# Fitting a nanobody to a TrmH family RNA methyltransferase

An exposed, loop-rich protein surface poses a chemical problem: a binder must cover its greasy patches while replacing the water around its polar groups. This site, on a TrmH family RNA methyltransferase from Turicimonas muris, mixes aromatic rings, charges and bare backbone. The structures and binding outcomes here are all computed, with no affinity measurements behind them.

Target: MSQLHASSIKHYEFSQSVFNKVCPVEESAGILCLIRIPSEPEIPQDSDWVFLDDVQDPGNVGTIARSSLASDVSNLAVSKNSAYPWSPKVLRAGMGAHFRMRIFTSLFLEDIKEQTKNVCLVADARGGQSLFNSLWGENGQRTIWVFGNEGQGVSEDTLKLSDKRLIIPLNPAVESLNVAMAATVCLFEQKRRREA

Starting nanobody: QVQLQESGGGLVQAGGSLRLSCAASGSTFGIEIMGWYRQAPGKQRELVAHSSNIGSTKYADSVKGRFTISRDNAKNTVYLQMNSLKPEDTAVYYCNALKRFFSGDTAEYWGQGTQVTVSS

Computed backbone of the complex, before any changes:
């Protein structure tokens, strides 16, 4: 972002190495965006969250970000061992969703739970109550949806924080869904219930 | 690259207090998490506390309410105030830092450790 409205937006300068690492530079367009990685915002109240626990594939993180925004969940936090949301691969998979979301890379799930009082819903293929046939998010209660590692699922530390574990019922011939697909199903079931 | 220097360990009687410090030097830009792990003889290294650069904290259950982690981002220093110490807290305490590069990759750094001994 080289320059914006003079009255409302400051001119910012990054070193070339910082700029090259966090944003694509579009040389053929003749336009350079001087972009900082946004400071992490304050924790919003009265809103829903997605927390990613060790989701390592950039495609999955970006797809989950897109599905979150599409389902009206605009707060995304990731653990340190998850793919970095501001990396080029995650940004590409997210199709611009990041810039309409609050993204947190240094926020622990404990703080989200403590500060928001949202119900923590863990989606984990290893067990839980049916997503479709159980009670969760009642009376407009706000949620924190937790999705875990593609192979190992949600960590033990994260499971200790769950208020409810949910599973998507599947045809027995299928052991699990891709985490981004599971997240999309969970998030749109929430959206469906709220619009019902 | 990143060097971590611990200080503040020692011998203390049960019920006492110690304050550990860890200063990061070198290529410190991008350090997002700093904290403490400990390892007692014959035990695996375990998390004690983490502090993020935005003030988010996490504690092991065994120390919650007794230990307080704090961080001075300007000095790249993390502190661990240890109160109501118990013999079970006896261990080597290691400073830990997680740095994120602009690529999104991370690197983890460890101090040499400082001994904390709590006598009955």
């Amino acid at each position: 972002m080289s320059q914006l409205h003079a009255s409302s937006i400051k001119h910012y300068e990054f070193s070339q190495s910082v700029f090259n690492k966090v944003c694509p530079v579009e040389e053929s367009a003749g336009i350079l965006c001087l972009i900082r990685i946004p400071s992490e915002p304050e924790i919003p109240q009265d809103s829903d969250w997605v927390f990613l626990d060790d989701v390592q594939d950039p495609g999955n993180v970006g797809t989950i970000a897109r599905s979150s925004l599409a389902s009206d969940v605009s707060n995304l936090a990731v653990s340190k061992n998850s793919a970095y949301p501001w990396s080029p691969k995650v940004l590409r998979a997210g199709m611009g969703a990041h810039f309409r979301m609050r993204i947190f890379t240094s926020l622990f799930l404990e703080d989200i739970k403590e500060q928001t009082k949202n119900v923590c819903l863990v989606a984990d293929a290893r067990g839980g109550q049916s997503l479709f046939n159980s009670l969760w998010g009642e009376n407009g209660q706000r949620t924190i949806w937790v999705f875990g590692n593609e192979g190992q699922g949600v960590s033990e530390d994260t499971l200790k924080l769950s208020d409810k574990r949910l599973i998507i019922p599947l045809n027995p011939a299928v052991e699990s869904l891709n985490v981004a697909m599971a997240a999309t199903v969970c998030l749109f079931e929430q959206k469906r219930r709220r619009e019902a | 690259q990143v060097q971590l220097q611990e200080s503040g360990g020692g011998l203390v009687q049960a019920g006492g207090s110690l304050r550990l410090s860890c200063a990061a030097s070198g290529s410190t830009f991008g350090i997002e998490i700093m904290g403490w792990y400990r390892q007692a003889p014959g035990k695996q290294r375990e998390l004690v506390a983490h502090s993020s650069n935005i003030g988010s904290t996490k504690y092991a259950d065994s120390v919650k309410g007794r230990f307080t982690i704090s961080r001075d981002n300007a000095k790249n220093t993390v502190y661990l105030q240890m109160n109501s110490l118990k013999p079970e807290d006896t261990a080597v305490y290691y400073c830990n830092a997680l740095k994120r590069f602009f690529s999104g990759d991370t690197a983890e750094y460890w101090g040499q450790g400082t001994q904390v001994t709590v006598s009955s």

Numbering runs sequentially along each chain rather than following an antibody scheme. Mutations are always in the binder, and each variant is compared with the parent, the best design so far.

## The loops facing the target's Tyr84 and Ser106

What does R100S/G104V do in CDR3, where Arg100 rests against the target's Tyr84 and Gly104 grazes it?

Predicted binding is far weaker, with no reliable pose. Serine may be too short to cover the ring, or valine may restrict a loop that needs glycine's flexibility.

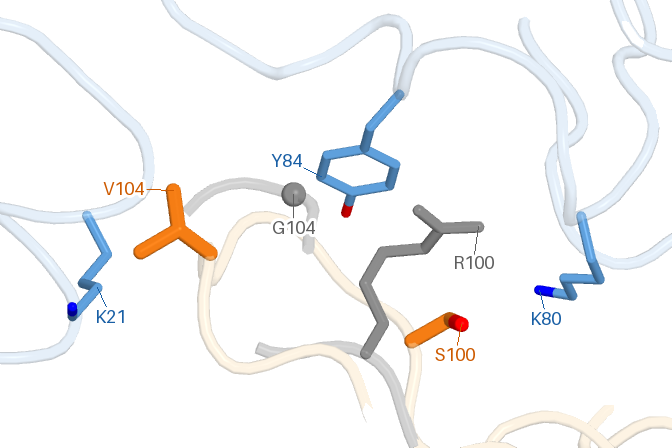
R100S/G104V overlaid on the parent's pose near target Lys80 and Tyr84, with old side chains gray, new ones orange and target residues blue. Only one of the repeated predictions is pictured each time, with dashes for its possible hydrogen bonds; only those that persist from model to model count as bonds in the text.

How does F29S/E32N/I54S/F102L fare? In CDR2, Ile54 lies against target Glu40, Ser106 and Leu107. Glu32 in CDR1 brushes target Thr105 and Ser106, while neither phenylalanine makes a lasting contact.

The complex becomes uncertain, and predicted binding is much weaker. Losing Ile54's nonpolar surface is a plausible cause, though the mutations cannot be separated.

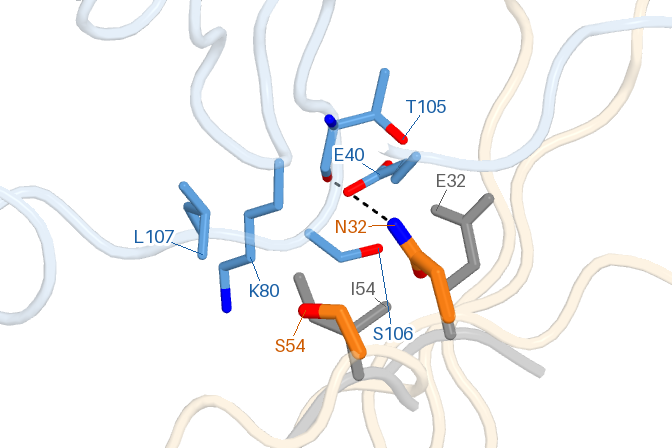
I54S and E32N with target Glu40, Thr105, Ser106 and Leu107.

What follows from R100Y/T106S, which replaces the arginine on target Tyr84 and a CDR3 threonine that skims target Lys80?

This variant also has far weaker predicted binding and no dependable pose. Tyrosine could in principle pack against another ring, and the contacts offer no explanation.

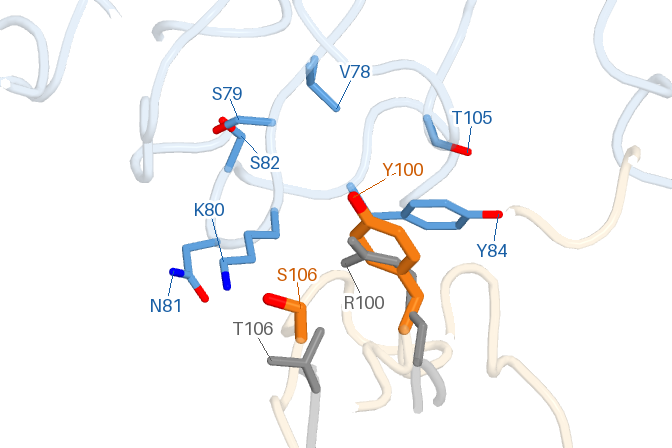
R100Y/T106S with target Lys80, Ser82, Tyr84 and Thr105.

## Around the target's Lys80

What if T106S comes as L98F/T106S, also replacing the CDR3 leucine that leans on target Lys80?

Predicted binding is stronger, and this variant becomes the parent. Phe98 keeps the lysine contact, while the binder's Ser106 has no steady partner. The binder's Glu108 gains a salt bridge to target Lys80, and its Glu32 a hydrogen bond to target Thr105. A broad ring may help position the lysine's hydrocarbon stem, though neither mutation is tested alone.

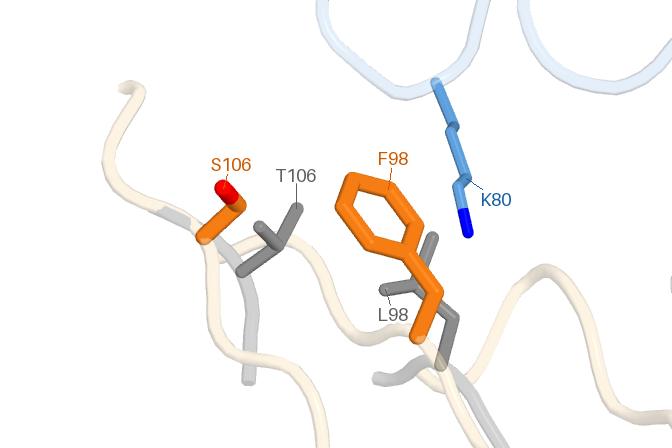
L98F/T106S with target Lys80.

What is the effect of R100G/E108D? The binder's Glu108 holds that salt bridge. Arg100 now packs against target Lys80 and Tyr84 and hydrogen-bonds to the backbone of Ser79, Lys80 and Ser82.

Much weaker binding is predicted, without a trustworthy pose. Glycine removes the entire side chain from that pocket, probably a greater disruption than shortening the acid.

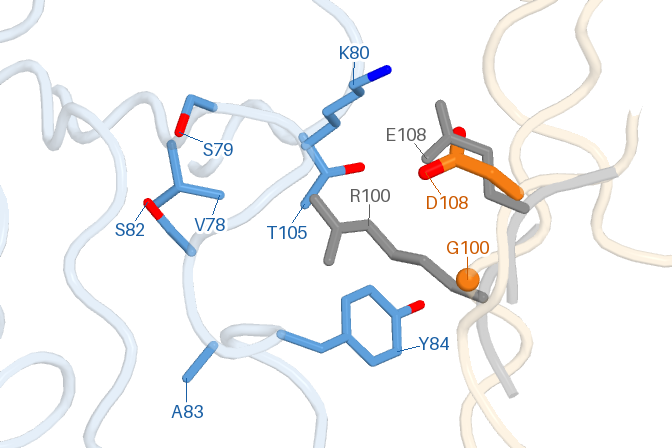
R100G/E108D overlaid on the parent's pose beside target Ser79, Lys80, Ser82 and Tyr84.

## The target's Phe108 and the neighbouring loop

How does CDR2 respond to H50L/T57R? His50 sits against target Phe108, and Thr57 bonds through its backbone to target Asp111.

The pair gives stronger predicted binding, and both mutations carry forward. Leu50 and Arg57 retain those contacts, although the binder's Ser52 slips off Phe108. Leucine may suit the nonpolar ring better than histidine does. Arginine might also complement the nearby acids, but no new salt bridge appears.

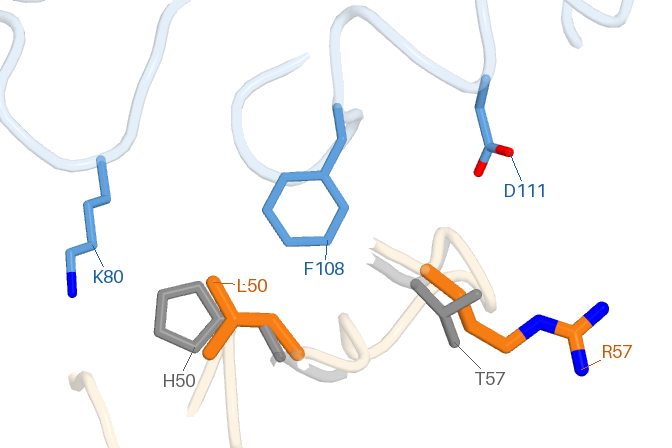
H50L/T57R with target Lys80, Phe108 and Asp111.

What does R100Y/E108D do to this parent, whose Arg100 contacts target Tyr84 and whose Glu108 pairs with target Lys80?

Predicted binding is essentially unchanged, so the parent stays. Tyr100 packs against target Tyr84 and Thr105 and bonds to the backbone of Ser82. Asp108 preserves the salt bridge. The binder's Glu32 and Asn96 gain hydrogen bonds to target Ser106 and Lys80, respectively, and Ser52 returns to target Phe108. Extra contacts thus need not bring a gain, and tyrosine's fit appears to depend on the surrounding sequence.

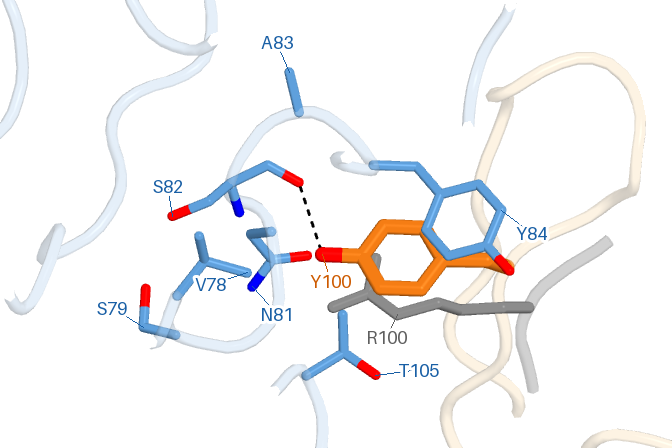
R100Y with target Ser82, Tyr84 and Thr105.

What happens with I33N/F101W? Ile33 in CDR1 spans target Lys80 and Phe108, whereas Phe101 only grazes target Tyr84.

The variant is weaker in predicted binding. Asn33 keeps Phe108 but loses Lys80, and Trp101 remains peripheral. The binder's Ser52 regains Phe108, but its Glu32 loses the bond to target Thr105. A polar amide is probably a poor filler between a lysine stem and a ring.

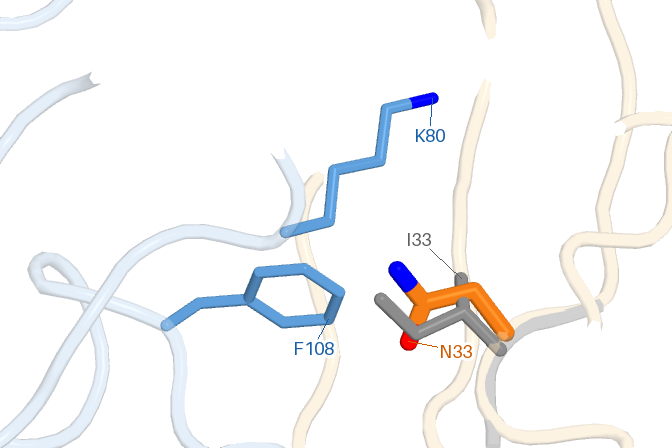
I33N with target Lys80 and Phe108.

What comes of F98N/G104V, given that Phe98 lies against target Lys80 and Gly104 brushes target Tyr84 and Ser87?

Predicted binding weakens. Asn98 still touches Lys80 and adds a hydrogen bond to it, while Val104 has no lasting contact. Despite other new contacts, the binder's Ser56 loses its packing on target Leu107 and its bond to Phe108's backbone. A hydrogen bond may not repay the loss of a nonpolar ring, though valine could also distort the loop.

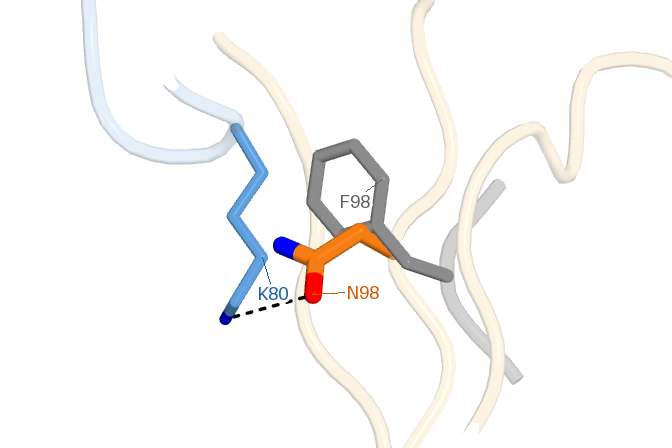
F98N with target Lys80.

Where does L50V/N96P lead? Leu50 contacts target Phe108, and Asn96, at the base of CDR3, has no steady partner.

It leads to weaker predicted binding. Val50 still reaches the ring and Pro96 makes no lasting contact, but the salt bridge from binder Glu108 to target Lys80 disappears. Proline may shift CDR3 by constraining its backbone, or valine may fit less snugly.

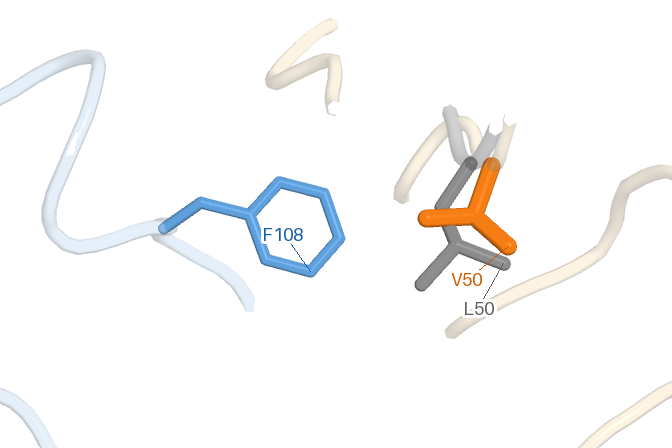
L50V with target Phe108.

## CDR2 and CDR3 across the site

How does F29S/N53D/K99R/R100Y compare? Phe29 and Lys99 make no stable contacts, Asn53 hydrogen-bonds to target Ser106, and Arg100 rests on target Tyr84.

Predicted binding strengthens, making this the new parent. Tyr100 packs against target Tyr84 and Thr105 and bonds to the backbone of both Ser79 and Ser82. Asp53 keeps its bond, while Ser29 and Arg99 remain unengaged. The binder's Phe98 now reaches target Asn81, and Phe102 reaches target Pro88. A ring with a polar tip seems to suit this pocket, but R100Y brought no gain in earlier variants and cannot take sole credit.

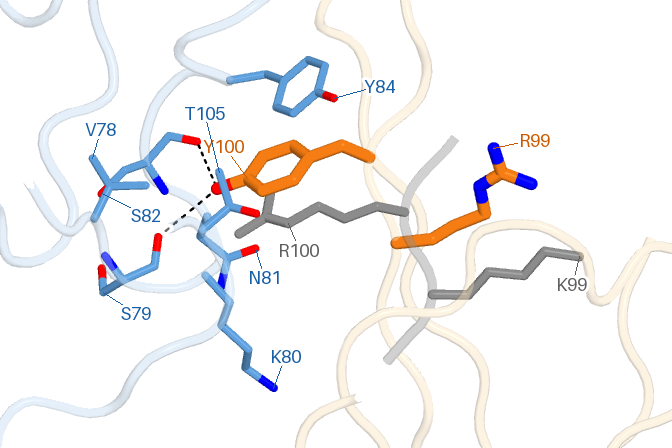
R100Y and K99R with target Ser79, Ser82, Tyr84 and Thr105.

What about L50F/R57K/Y100F/F102Y? Leu50 meets target Phe108, Arg57's backbone bonds to target Asp111, Tyr100 makes the contacts just described, and Phe102 touches target Pro88.

Binding is predicted to be weaker. Phe50 and Lys57 keep their partners, and Phe100 retains the packing but loses both backbone bonds. Tyr102 moves to target Ile37 and Tyr84, and the binder's Ile33 leaves target Lys80. The missing hydroxyl at position 100 is one likely contributor.

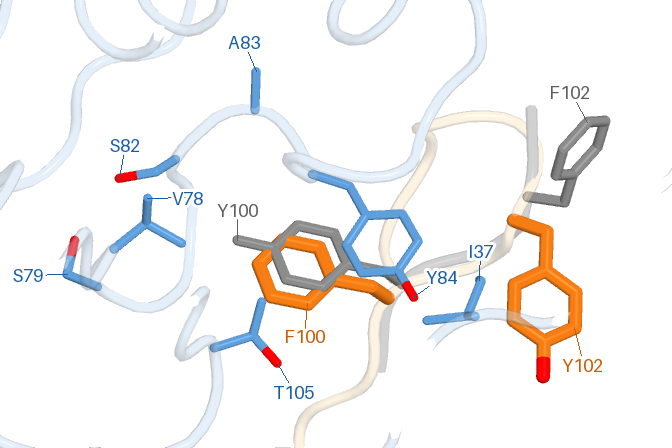
Y100F and F102Y with target Ile37, Ser79, Ser82 and Tyr84.

What does S52R/F102Y do? Ser52 nestles against target Ser106 and Phe108, bonding to Ser106's backbone, while Phe102 rests on target Pro88.

Predicted binding is far weaker, and no convincing pose emerges. Because an earlier variant held a pose with Tyr102, the likelier cause is arginine crowding a space that fits serine.

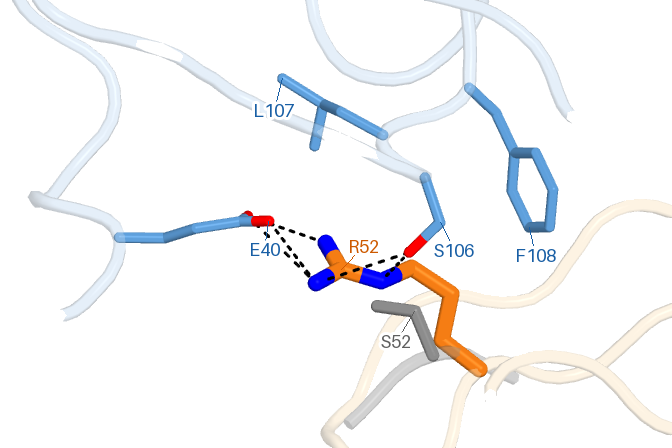
S52R with target Glu40, Ser106, Leu107 and Phe108.

How does S56I/Y100S fare? Ser56 packs against target Leu107 and Phe108 and bonds to Phe108's backbone and to Asp111. Tyr100 occupies the pocket beside target Tyr84.

The result is much weaker predicted binding, with the pose unresolved. Isoleucine cannot make serine's side-chain bonds, and Ser100 would leave the pocket largely empty. Either could be responsible.

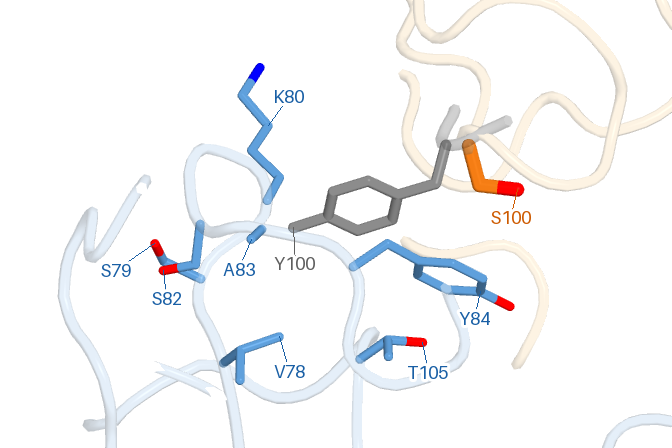
Y100S with target Ser79, Ser82, Tyr84 and Thr105.

What is the outcome of I33Y/L50M/K58H/Y100V? Ile33, Leu50 and Lys58 all touch target Phe108. Ile33 also meets target Lys80, Lys58 forms a salt bridge with target Glu110, and Tyr100 sits beside target Tyr84.

Far weaker binding is predicted. Tyr33 adds contacts with target Ser106 and Thr105's backbone, and Met50 stays on Phe108. However, His58 makes only a hydrogen bond in place of the salt bridge, and Val100 keeps only Tyr84. The binder's Arg57 and Phe98 lose target Asp111 and Asn81, respectively, and its Glu32 approaches the like-charged target Glu40. These costs probably outweigh the additions.

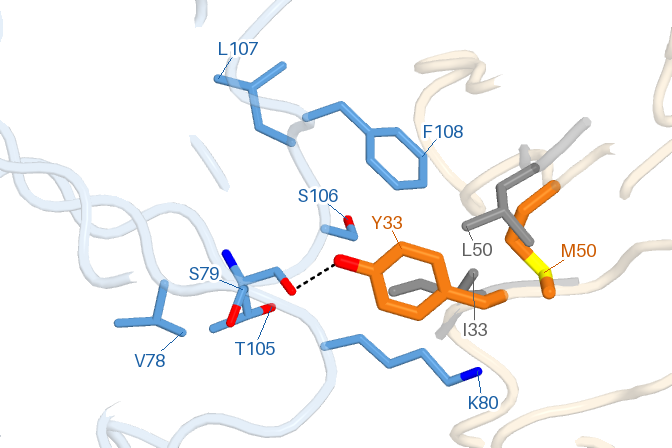
I33Y and L50M with target Lys80, Thr105, Ser106 and Phe108.

## What this target wants

The best design carries F29S/H50L/N53D/T57R/L98F/K99R/R100Y/T106S. Its predicted binding is far stronger than the starting nanobody's, and its interface is modelled with confidence.

Final nanobody: QVQLQESGGGLVQAGGSLRLSCAASGSTSGIEIMGWYRQAPGKQRELVALSSDIGSRKYADSVKGRFTISRDNAKNTVYLQMNSLKPEDTAVYYCNAFRYFFSGDSAEYWGQGTQVTVSS

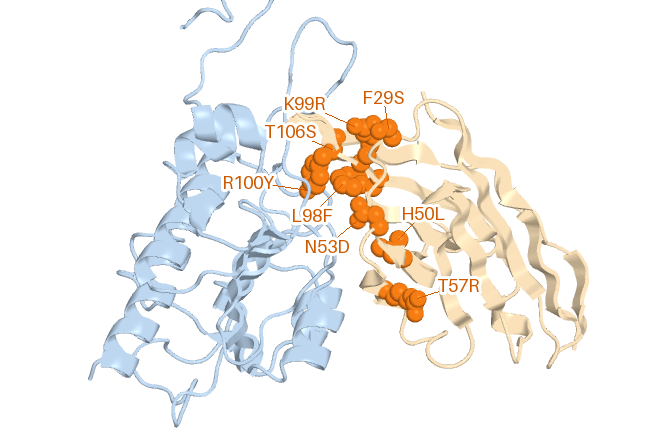
The final complex, with the target pale blue, the binder pale orange and side chains that differ from the start as orange spheres.

The predictions favor nonpolar cover for target Phe108 and the stem of Lys80, supplied by the binder's Ile33, Leu50 and Phe98. Lys80's charged tip takes polar partners: binder Tyr37, Asn96 and an acid at position 108.

Along target residues 106 to 111, they favor small hydrogen-bonding serines at binder positions 52 and 56, nonpolar Ile54, and Lys58 opposite target Glu110. Beside target Tyr84, position 100 appears to need a large side chain that can also bond to backbone. Arginine serves, as does tyrosine in a suitable context.

Because the mutations came in groups, these preferences remain inferences. On that basis, the predictions argue against small residues at binder position 100, bulk at 52 or 56, polar replacements at 33, 54 or 98, proline at 96 and valine at 104.